# Reading a nanobody interface, substitution by substitution

The starting design is a nanobody modelled against the helical face of a response regulator receiver domain-containing protein from Oxalobacteraceae. Every structure and outcome here is computed, with no measured affinity behind it.

Target: MNIPRLVPEEGAALPSRRVLLIDDNDDARDLMGMVLELHGHQVAMAHNGLAGLDRARDFMPEVVFLDLGMPVMDGYETAVGLRGIPGLERVWIVALSGWNDQATLARTRLAGFDYHLTKPANFEIIDNFLYGDWTRLRQ

Starting nanobody: EVQLVESGGGLVQPGGSLRLSCAASGGTDSIDIMGWFRQAPGKEREFVAAILISLGRTAYADSVKGRFTISADNSKNTAYLQMNSLKPEDTAVYYCAKVRNVFTADWGQGTLVTVSS

The predicted pose of the binder on its target:
Amino acid sequence: MNIPRLVPEEGAALPSRRVLLIDDNDDARDLMGMVLELHGHQVAMAHNGLAGLDRARDFMPEVVFLDLGMPVMDGYETAVGLRGIPGLERVWIVALSGWNDQATLARTRLAGFDYHLTKPANFEIIDNFLYGDWTRLRQ
Amino acid sequence: EVQLVESGGGLVQPGGSLRLSCAASGGTDSIDIMGWFRQAPGKEREFVAAILISLGRTAYADSVKGRFTISADNSKNTAYLQMNSLKPEDTAVYYCAKVRNVFTADWGQGTLVTVSS
Repeated sequence: MNIPRLVPEEGAALPSRRVLLIDDNDDARDLMGMVLELHGHQVAMAHNGLAGLDRARDFMPEVVFLDLGMPVMDGYETAVGLRGIPGLERVWIVALSGWNDQATLARTRLAGFDYHLTKPANFEIIDNFLYGDWTRLRQ
Repeated sequence: EVQLVESGGGLVQPGGSLRLSCAASGGTDSIDIMGWFRQAPGKEREFVAAILISLGRTAYADSVKGRFTISADNSKNTAYLQMNSLKPEDTAVYYCAKVRNVFTADWGQGTLVTVSS
């Protein structure tokens, strides 16, 4: 699915999003955070699902990138927890996984994820997602 | 295969300055995004600074803003980190990274910076 890109008005800054990254892989999390900050977003990070839920309560993200295969509290459990936080019922939750098979896609839909990105993803895909027209994705 | 070589670390007094370099070599595409991370003993690795060369953008950790400056020289495939007003809490091994995609990078071996009287 192609996400329509918002076209900023001449002279207007690109949108800045509050983005929470939840991933137990230090390299992947740190690099994605670095790239997002370079593009003007506010970034918070957590290395597991429990820490992610705690961080989300005060950070109040607009978008959560959430790794599926975390130990202890996996990404599916974490997504359910995020939906239970007052004010985050409609937060955008994006699944990150190394696999893009039909079983994974079905599980993410049932768990209430809004979108799924297969690792590795290039920056263009992430950029298109963050600057995309969210209203078209939910309707 | 890309190799990154950090240099410029060493021992310096508080308030001093150091300049770190990260030279990229090998069959790589042009540099666009490079960054510096650091890890002090017993602590998690933390972001320090990054540069997006094509857009001329930089980002810094709050702890280093106003003291550190990242830059790049495309003709030499090299990124630099100018560190001024160094403090003991800046003591760490500094690693450079060259982004391949959002989730992967080439990493350097690290260079030690020690800030001590």

Numbering runs sequentially along each chain, without an antibody scheme. The nanobody's CDR2 lies over target L38, and its framework meets M34 and forms salt bridges to D27 and D30. CDR3 covers target L31, M32 and V35 and reaches the stretch from K119 to I126. Each mutant is built from the best design so far, the current lead, and compared with it.

## 1. Position 105

In CDR3, A105 rests on target L31. Does A to I at position 105 gain or lose affinity?

It is predicted to lose a great deal, and no reliable complex emerges. The branched side chain may not fit this arrangement.

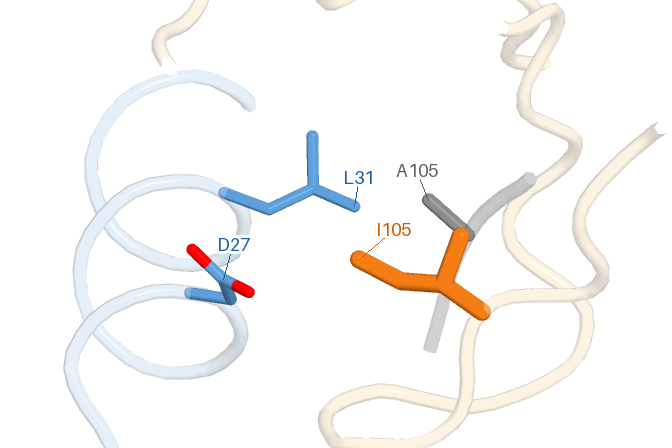
A to I at position 105 near target D27 and L31, with the old side chain gray, the new one orange and target residues blue. Only one of the repeated predictions is pictured each time, with dashes for its possible hydrogen bonds; the description keeps to bonds found in a majority of the models.

## 2. Position 35

In CDR1, G35 grazes target M34. Is binding tighter, looser or the same with G to L at position 35?

Looser, in the prediction. Leucine packs against M34 and binder I33 reaches target V35, but framework contacts with target D30, including the salt bridge, disappear. The bulk probably displaces its neighbors.

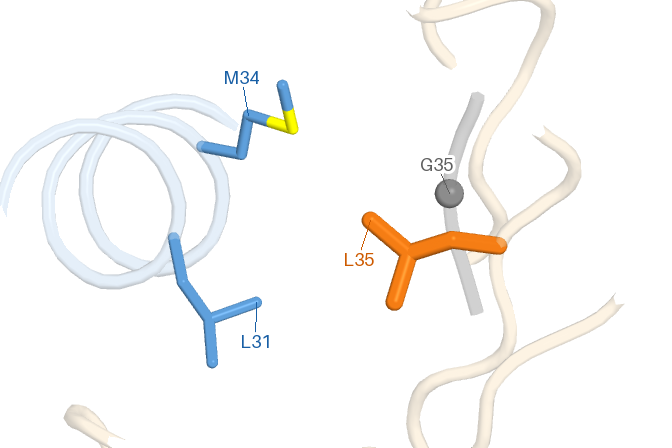
G to L at position 35, near target L31 and M34.

## 3. Position 101

In CDR3, N101 brushes target P120 and A121. Is N to G at position 101 neutral?

No, it is predicted to be detrimental. Glycine only skims target F123, and binder V102 loses its backbone hydrogen bond with target M32 and its packing on N122. Added flexibility may unsettle the loop.

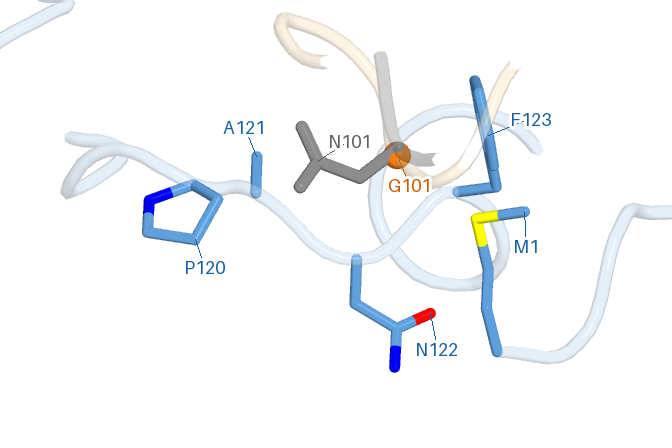
N to G at position 101, near target P120 through F123.

## 4. Position 58

In CDR2, T58 has only glancing contact with target L38. What is the verdict on T to I at position 58?

Predicted binding shows no real change. Isoleucine stays just as peripheral, so its hydrophobic surface likely goes unused.

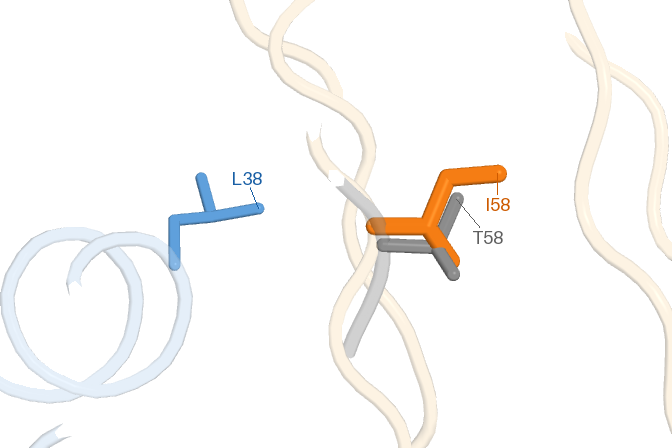
T to I at position 58, near target L38.

## 5. Position 35

Binder G35 sits at the edge of target M34. How does G to D at position 35 alter the interaction?

The modelled interaction is greatly diminished, with no dependable pose. A charge beside methionine is probably costly, and leucine's result suggests that space is also scarce.

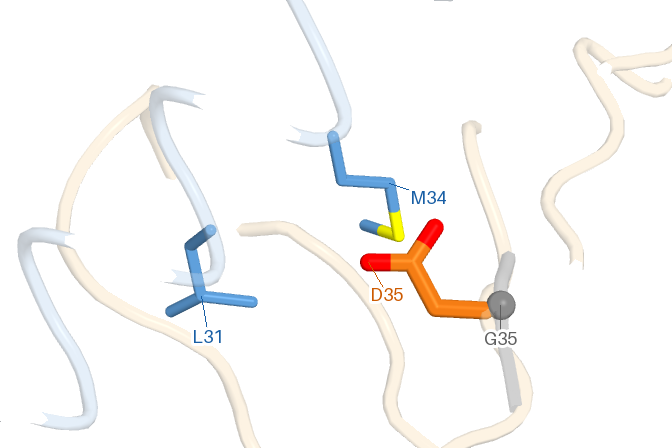
G to D at position 35 near target L31 and M34, with the designs superimposed.

## 6. Positions 101 and 105

Binder N101 skims target P120 and A121, while A105 contacts L31. Do N to S at position 101 and A to I at position 105 gain or lose affinity?

A large loss is predicted, without a credible complex. I105 alone does the same, so serine offers no rescue and its own effect is unknown.

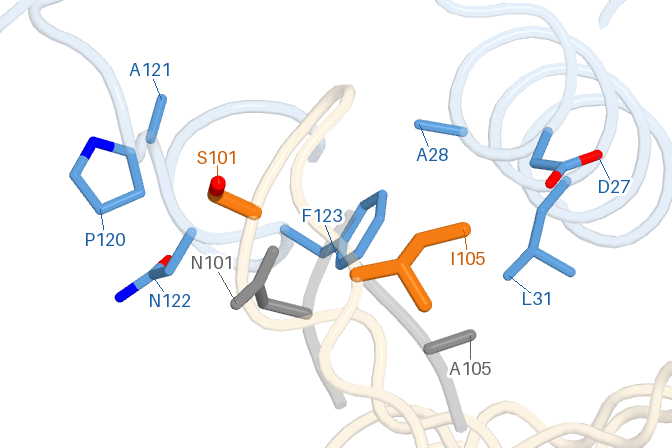
N to S at position 101 and A to I at position 105, near target L31 and P120 through F123.

## 7. Positions 57 and 58

Binder R57 hydrogen-bonds to the backbone of target L38 and leans on H39, while T58 grazes L38. Is binding tighter, looser or the same with R to Y at position 57 and T to L at position 58?

Far looser, the computation says, and placement is uncertain. Tyrosine may suit this helix end poorly, but the two substitutions cannot be separated.

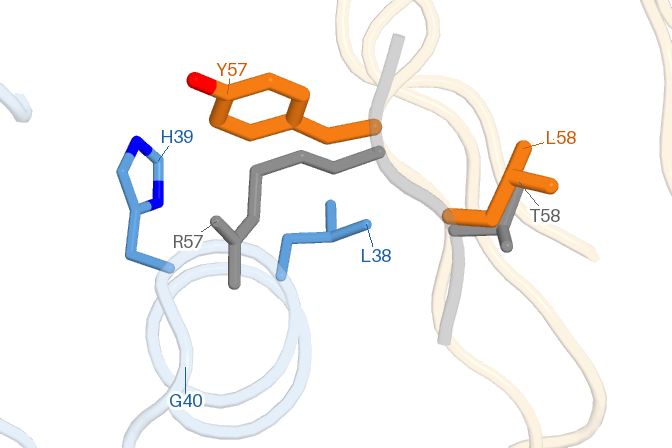
R to Y at position 57 and T to L at position 58 near target L38, H39 and G40, with the designs superimposed.

## 8. Positions 33 and 105

Binder I33 lightly touches target M34, V35 and L38, and A105 meets L31. Are I to L at position 33 and A to T at position 105 neutral together?

No, they are predicted to be severely detrimental, leaving no trustworthy pose. Threonine branches like isoleucine and may share its difficulty, though leucine could also be responsible.

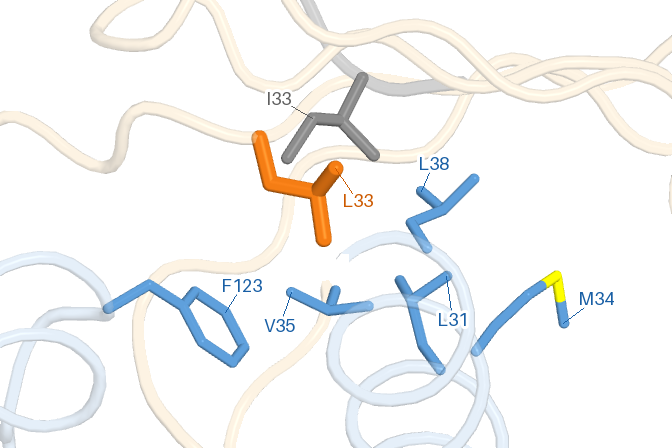
I to L at position 33, near target M34, V35 and L38.

## 9. Positions 102 and 105

Binder V102 makes backbone hydrogen bonds with target M32 and A121 and packs against M32, N122, F123 and I126. Binder A105 lies on target L31. What is the verdict on V to D at position 102 with A to I at position 105?

Favorable: predicted binding is stronger, and this mutant becomes the current lead. The nanobody shifts, leaving D102 just brushing target P120 and A121 while I105 packs on L31. Binder I31, I33 and V99 gain contact with target F123, V35 and L31 respectively, and the salt bridge to D27 is lost.

Since I105 fares badly alone, aspartate makes the difference in its company, perhaps by releasing the loop from its old hydrophobic seat.

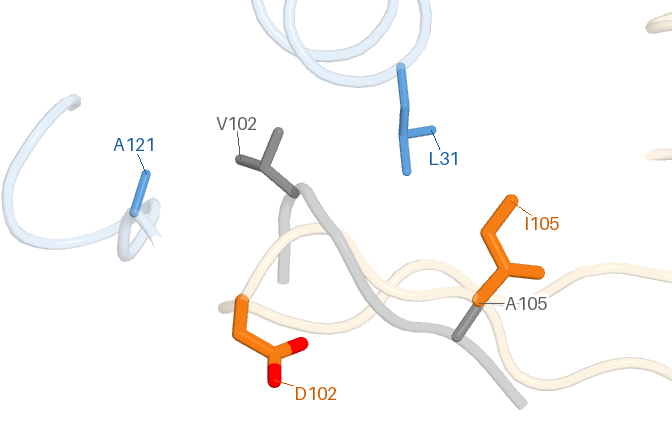
V to D at position 102 and A to I at position 105 near target L31 and A121, with the designs superimposed.

## 10. Positions 102 and 105

Binder D102 now skirts target P120 and A121, and I105 covers L31. How do D to V at position 102 and I to L at position 105 alter the interaction?

It is sharply diminished in the model, with no settled pose. This echoes the earlier pairing of V102 with a larger residue at 105, though leucine's share is unknown.

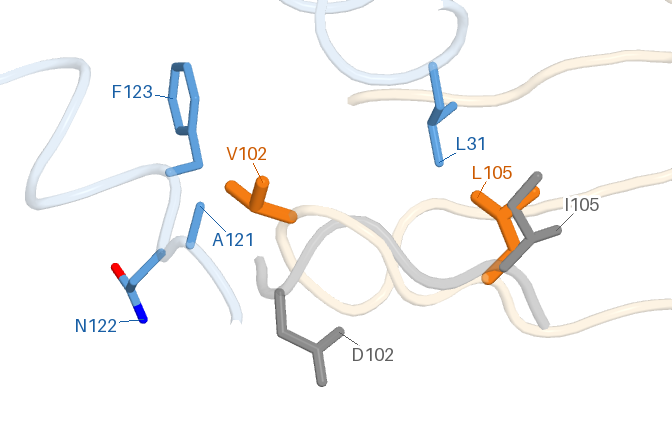
D to V at position 102 and I to L at position 105 near target L31, A121 and F123, with the designs superimposed.

## 11. Position 59

In CDR2, A59 now only grazes target L38. Does A to I at position 59 gain or lose affinity?

Neither, by prediction. Isoleucine reaches target M34, E37 and L38, and binder R57 adds a hydrogen bond to the backbone of H39. The contacts do not explain why this brings no benefit.

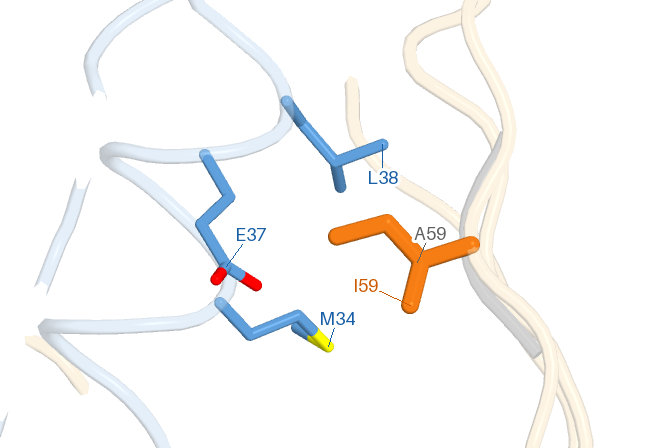
A to I at position 59, near target M34, E37 and L38.

## 12. Position 102

Binder D102 sits at the fringe of target P120 and A121. Is binding tighter, looser or the same with D to S at position 102?

Predicted binding is about the same. Serine just skims A121, suggesting that a small polar residue suffices and the charge is dispensable.

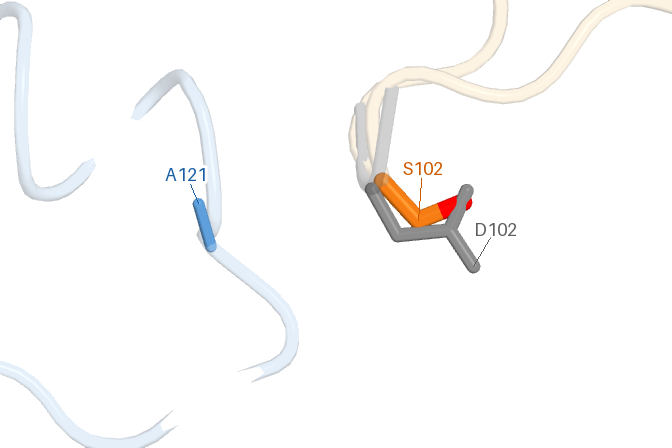
D to S at position 102, near target A121.

## 13. Position 102

The lead keeps D102, lightly touching target P120 and A121. Is D to F at position 102 neutral?

No, it is predicted to be highly detrimental, and no convincing complex forms. The ring may compete with neighboring binder F103 for the hydrophobic patch.

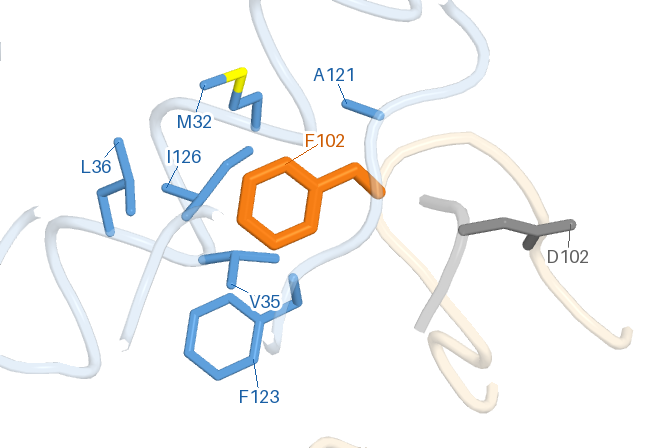
D to F at position 102 near target M32, F123 and I126, with the designs superimposed.

## 14. Positions 57 and 99

Binder R57 packs on target L38 and hydrogen-bonds to its backbone, while V99 contacts L31. What is the verdict on R to V at position 57 with V to F at position 99?

Indifferent: predicted binding hardly changes, although the pose moves. V57 keeps the packing without the hydrogen bond, F99 spreads over target L31, M34 and V35, and binder A50 leaves M34. Gains and losses may cancel.

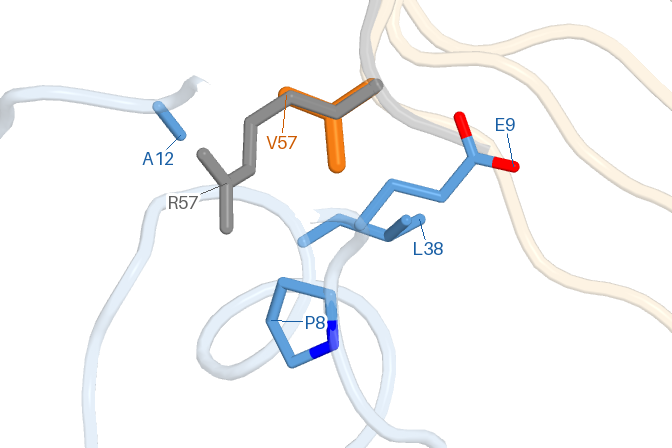
R to V at position 57 near target L38, with the designs superimposed.

## 15. Position 33

Binder I33 rests against target V35 and L38. How does I to V at position 33 alter the interaction?

The predicted interaction is enhanced, making this mutant the current lead. Valine keeps L38 but gives up V35. A shorter side chain may ease crowding, though the contacts alone do not explain the gain.

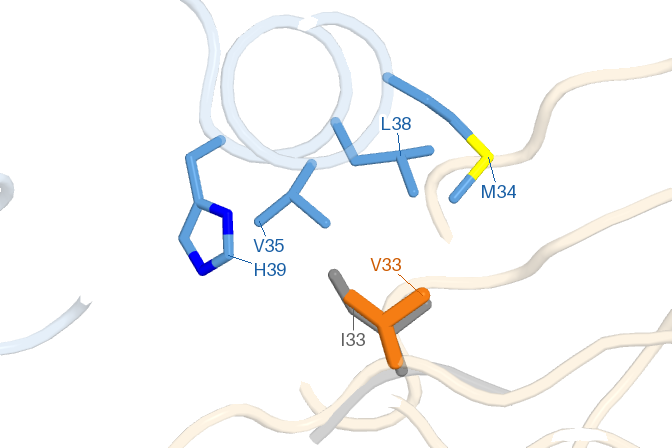
I to V at position 33, near target V35 and L38.

## 16. Positions 33 and 101

Binder V33 touches target L38, and N101 now packs on F123 and shares a backbone hydrogen bond with it. Do V to I at position 33 and N to L at position 101 gain or lose affinity?

They lose predicted affinity. I33 regains target V35, L101 keeps its hold on F123 and adds E124, and binder V99 loses L31. Undoing the previous gain could explain this without any harm from leucine.

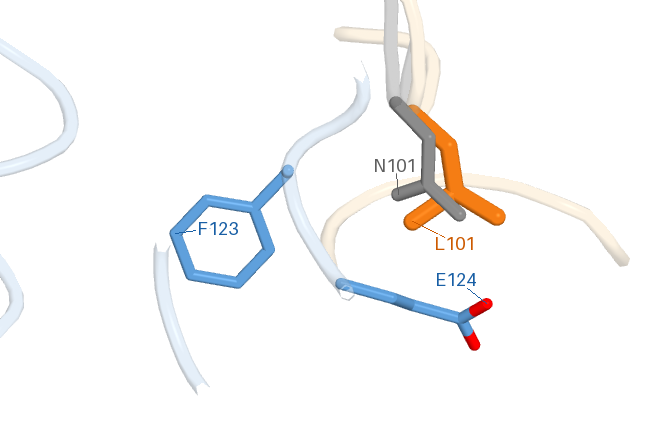
N to L at position 101, near target F123 and E124.

## 17. Position 31

In CDR1, I31 packs against target V35 and F123. Is binding tighter, looser or the same with I to P at position 31?

Tighter, as modelled, and this becomes the current lead. Proline keeps both contacts, and its backbone accepts a hydrogen bond from target H39. Binder V33 and V99 reach target V35, and N101 hydrogen-bonds to N122. The ring probably stiffens CDR1 in a useful shape.

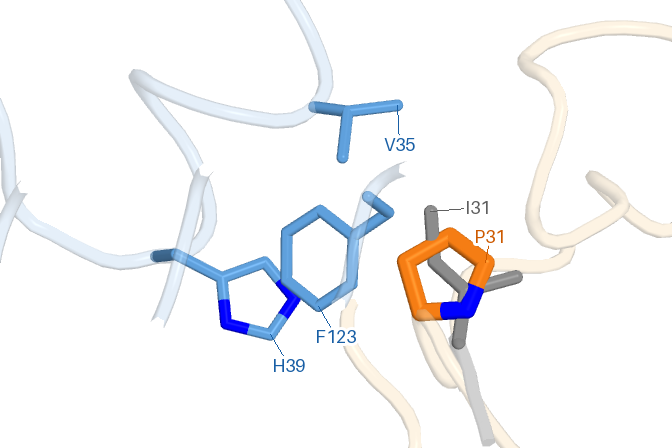
I to P at position 31, near target V35, H39 and F123.

## 18. Positions 51 and 103

Binder I51 grazes target L38, while F103 nestles among M32, V35, A121, F123 and I126. Are I to F at position 51 and F to R at position 103 neutral together?

No, they are predicted to be very detrimental, with no reliable placement. Putting a charge in that hydrophobic pocket is a plausible cause, but F51 may contribute.

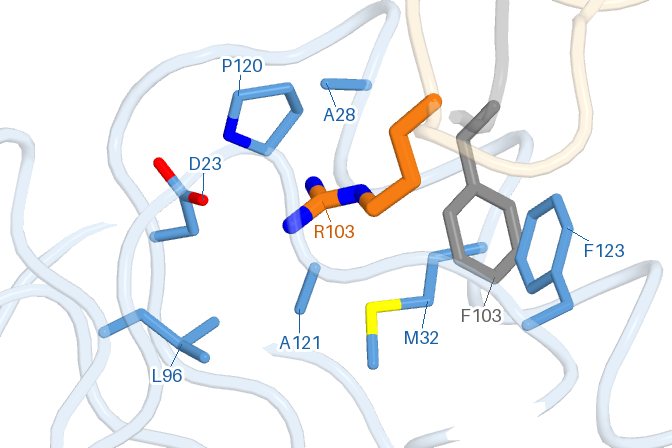
F to R at position 103, near target M32, A121 and F123.

## What this target wants

The best design is mutant 17, carrying P31, V33, D102 and I105. Its modelled interface is confident, and it ranks far above the start.

Final nanobody: EVQLVESGGGLVQPGGSLRLSCAASGGTDSPDVMGWFRQAPGKEREFVAAILISLGRTAYADSVKGRFTISADNSKNTAYLQMNSLKPEDTAVYYCAKVRNDFTIDWGQGTLVTVSS

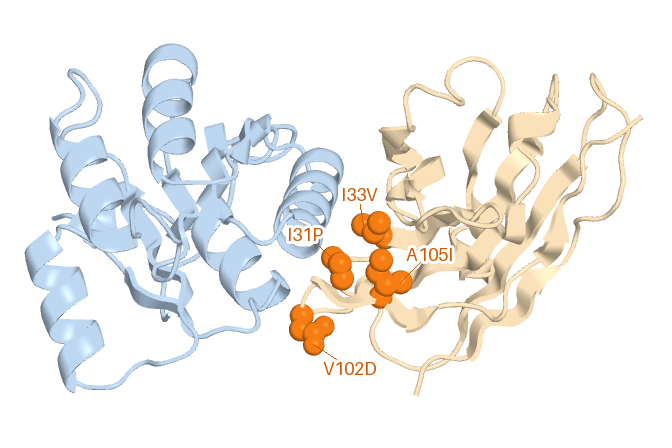
The final complex, with the target pale blue, the nanobody pale orange and side chains that differ from the start as orange spheres.

The predictions favor closely fitted hydrophobic side chains along the target's helix: binder I105 and V99 on L31, P31 and V33 on V35, F47 and A50 on M34, and L52 on L38. Binder F103 supplies an aromatic ring for the pocket around target M32, F123 and I126. Polar anchors flank this core, with binder N101 hydrogen-bonding along target N122 to E124 and R57 to the backbone of L38.

They also favor glycine at binder position 35 and, alongside I105, a small polar residue at 102. They argue against bulk or charge at 35, glycine at 101, valine or phenylalanine at 102 when 105 is large and, less certainly, charge at 103. Extra hydrophobic surface at 58 or 59 brings no predicted gain.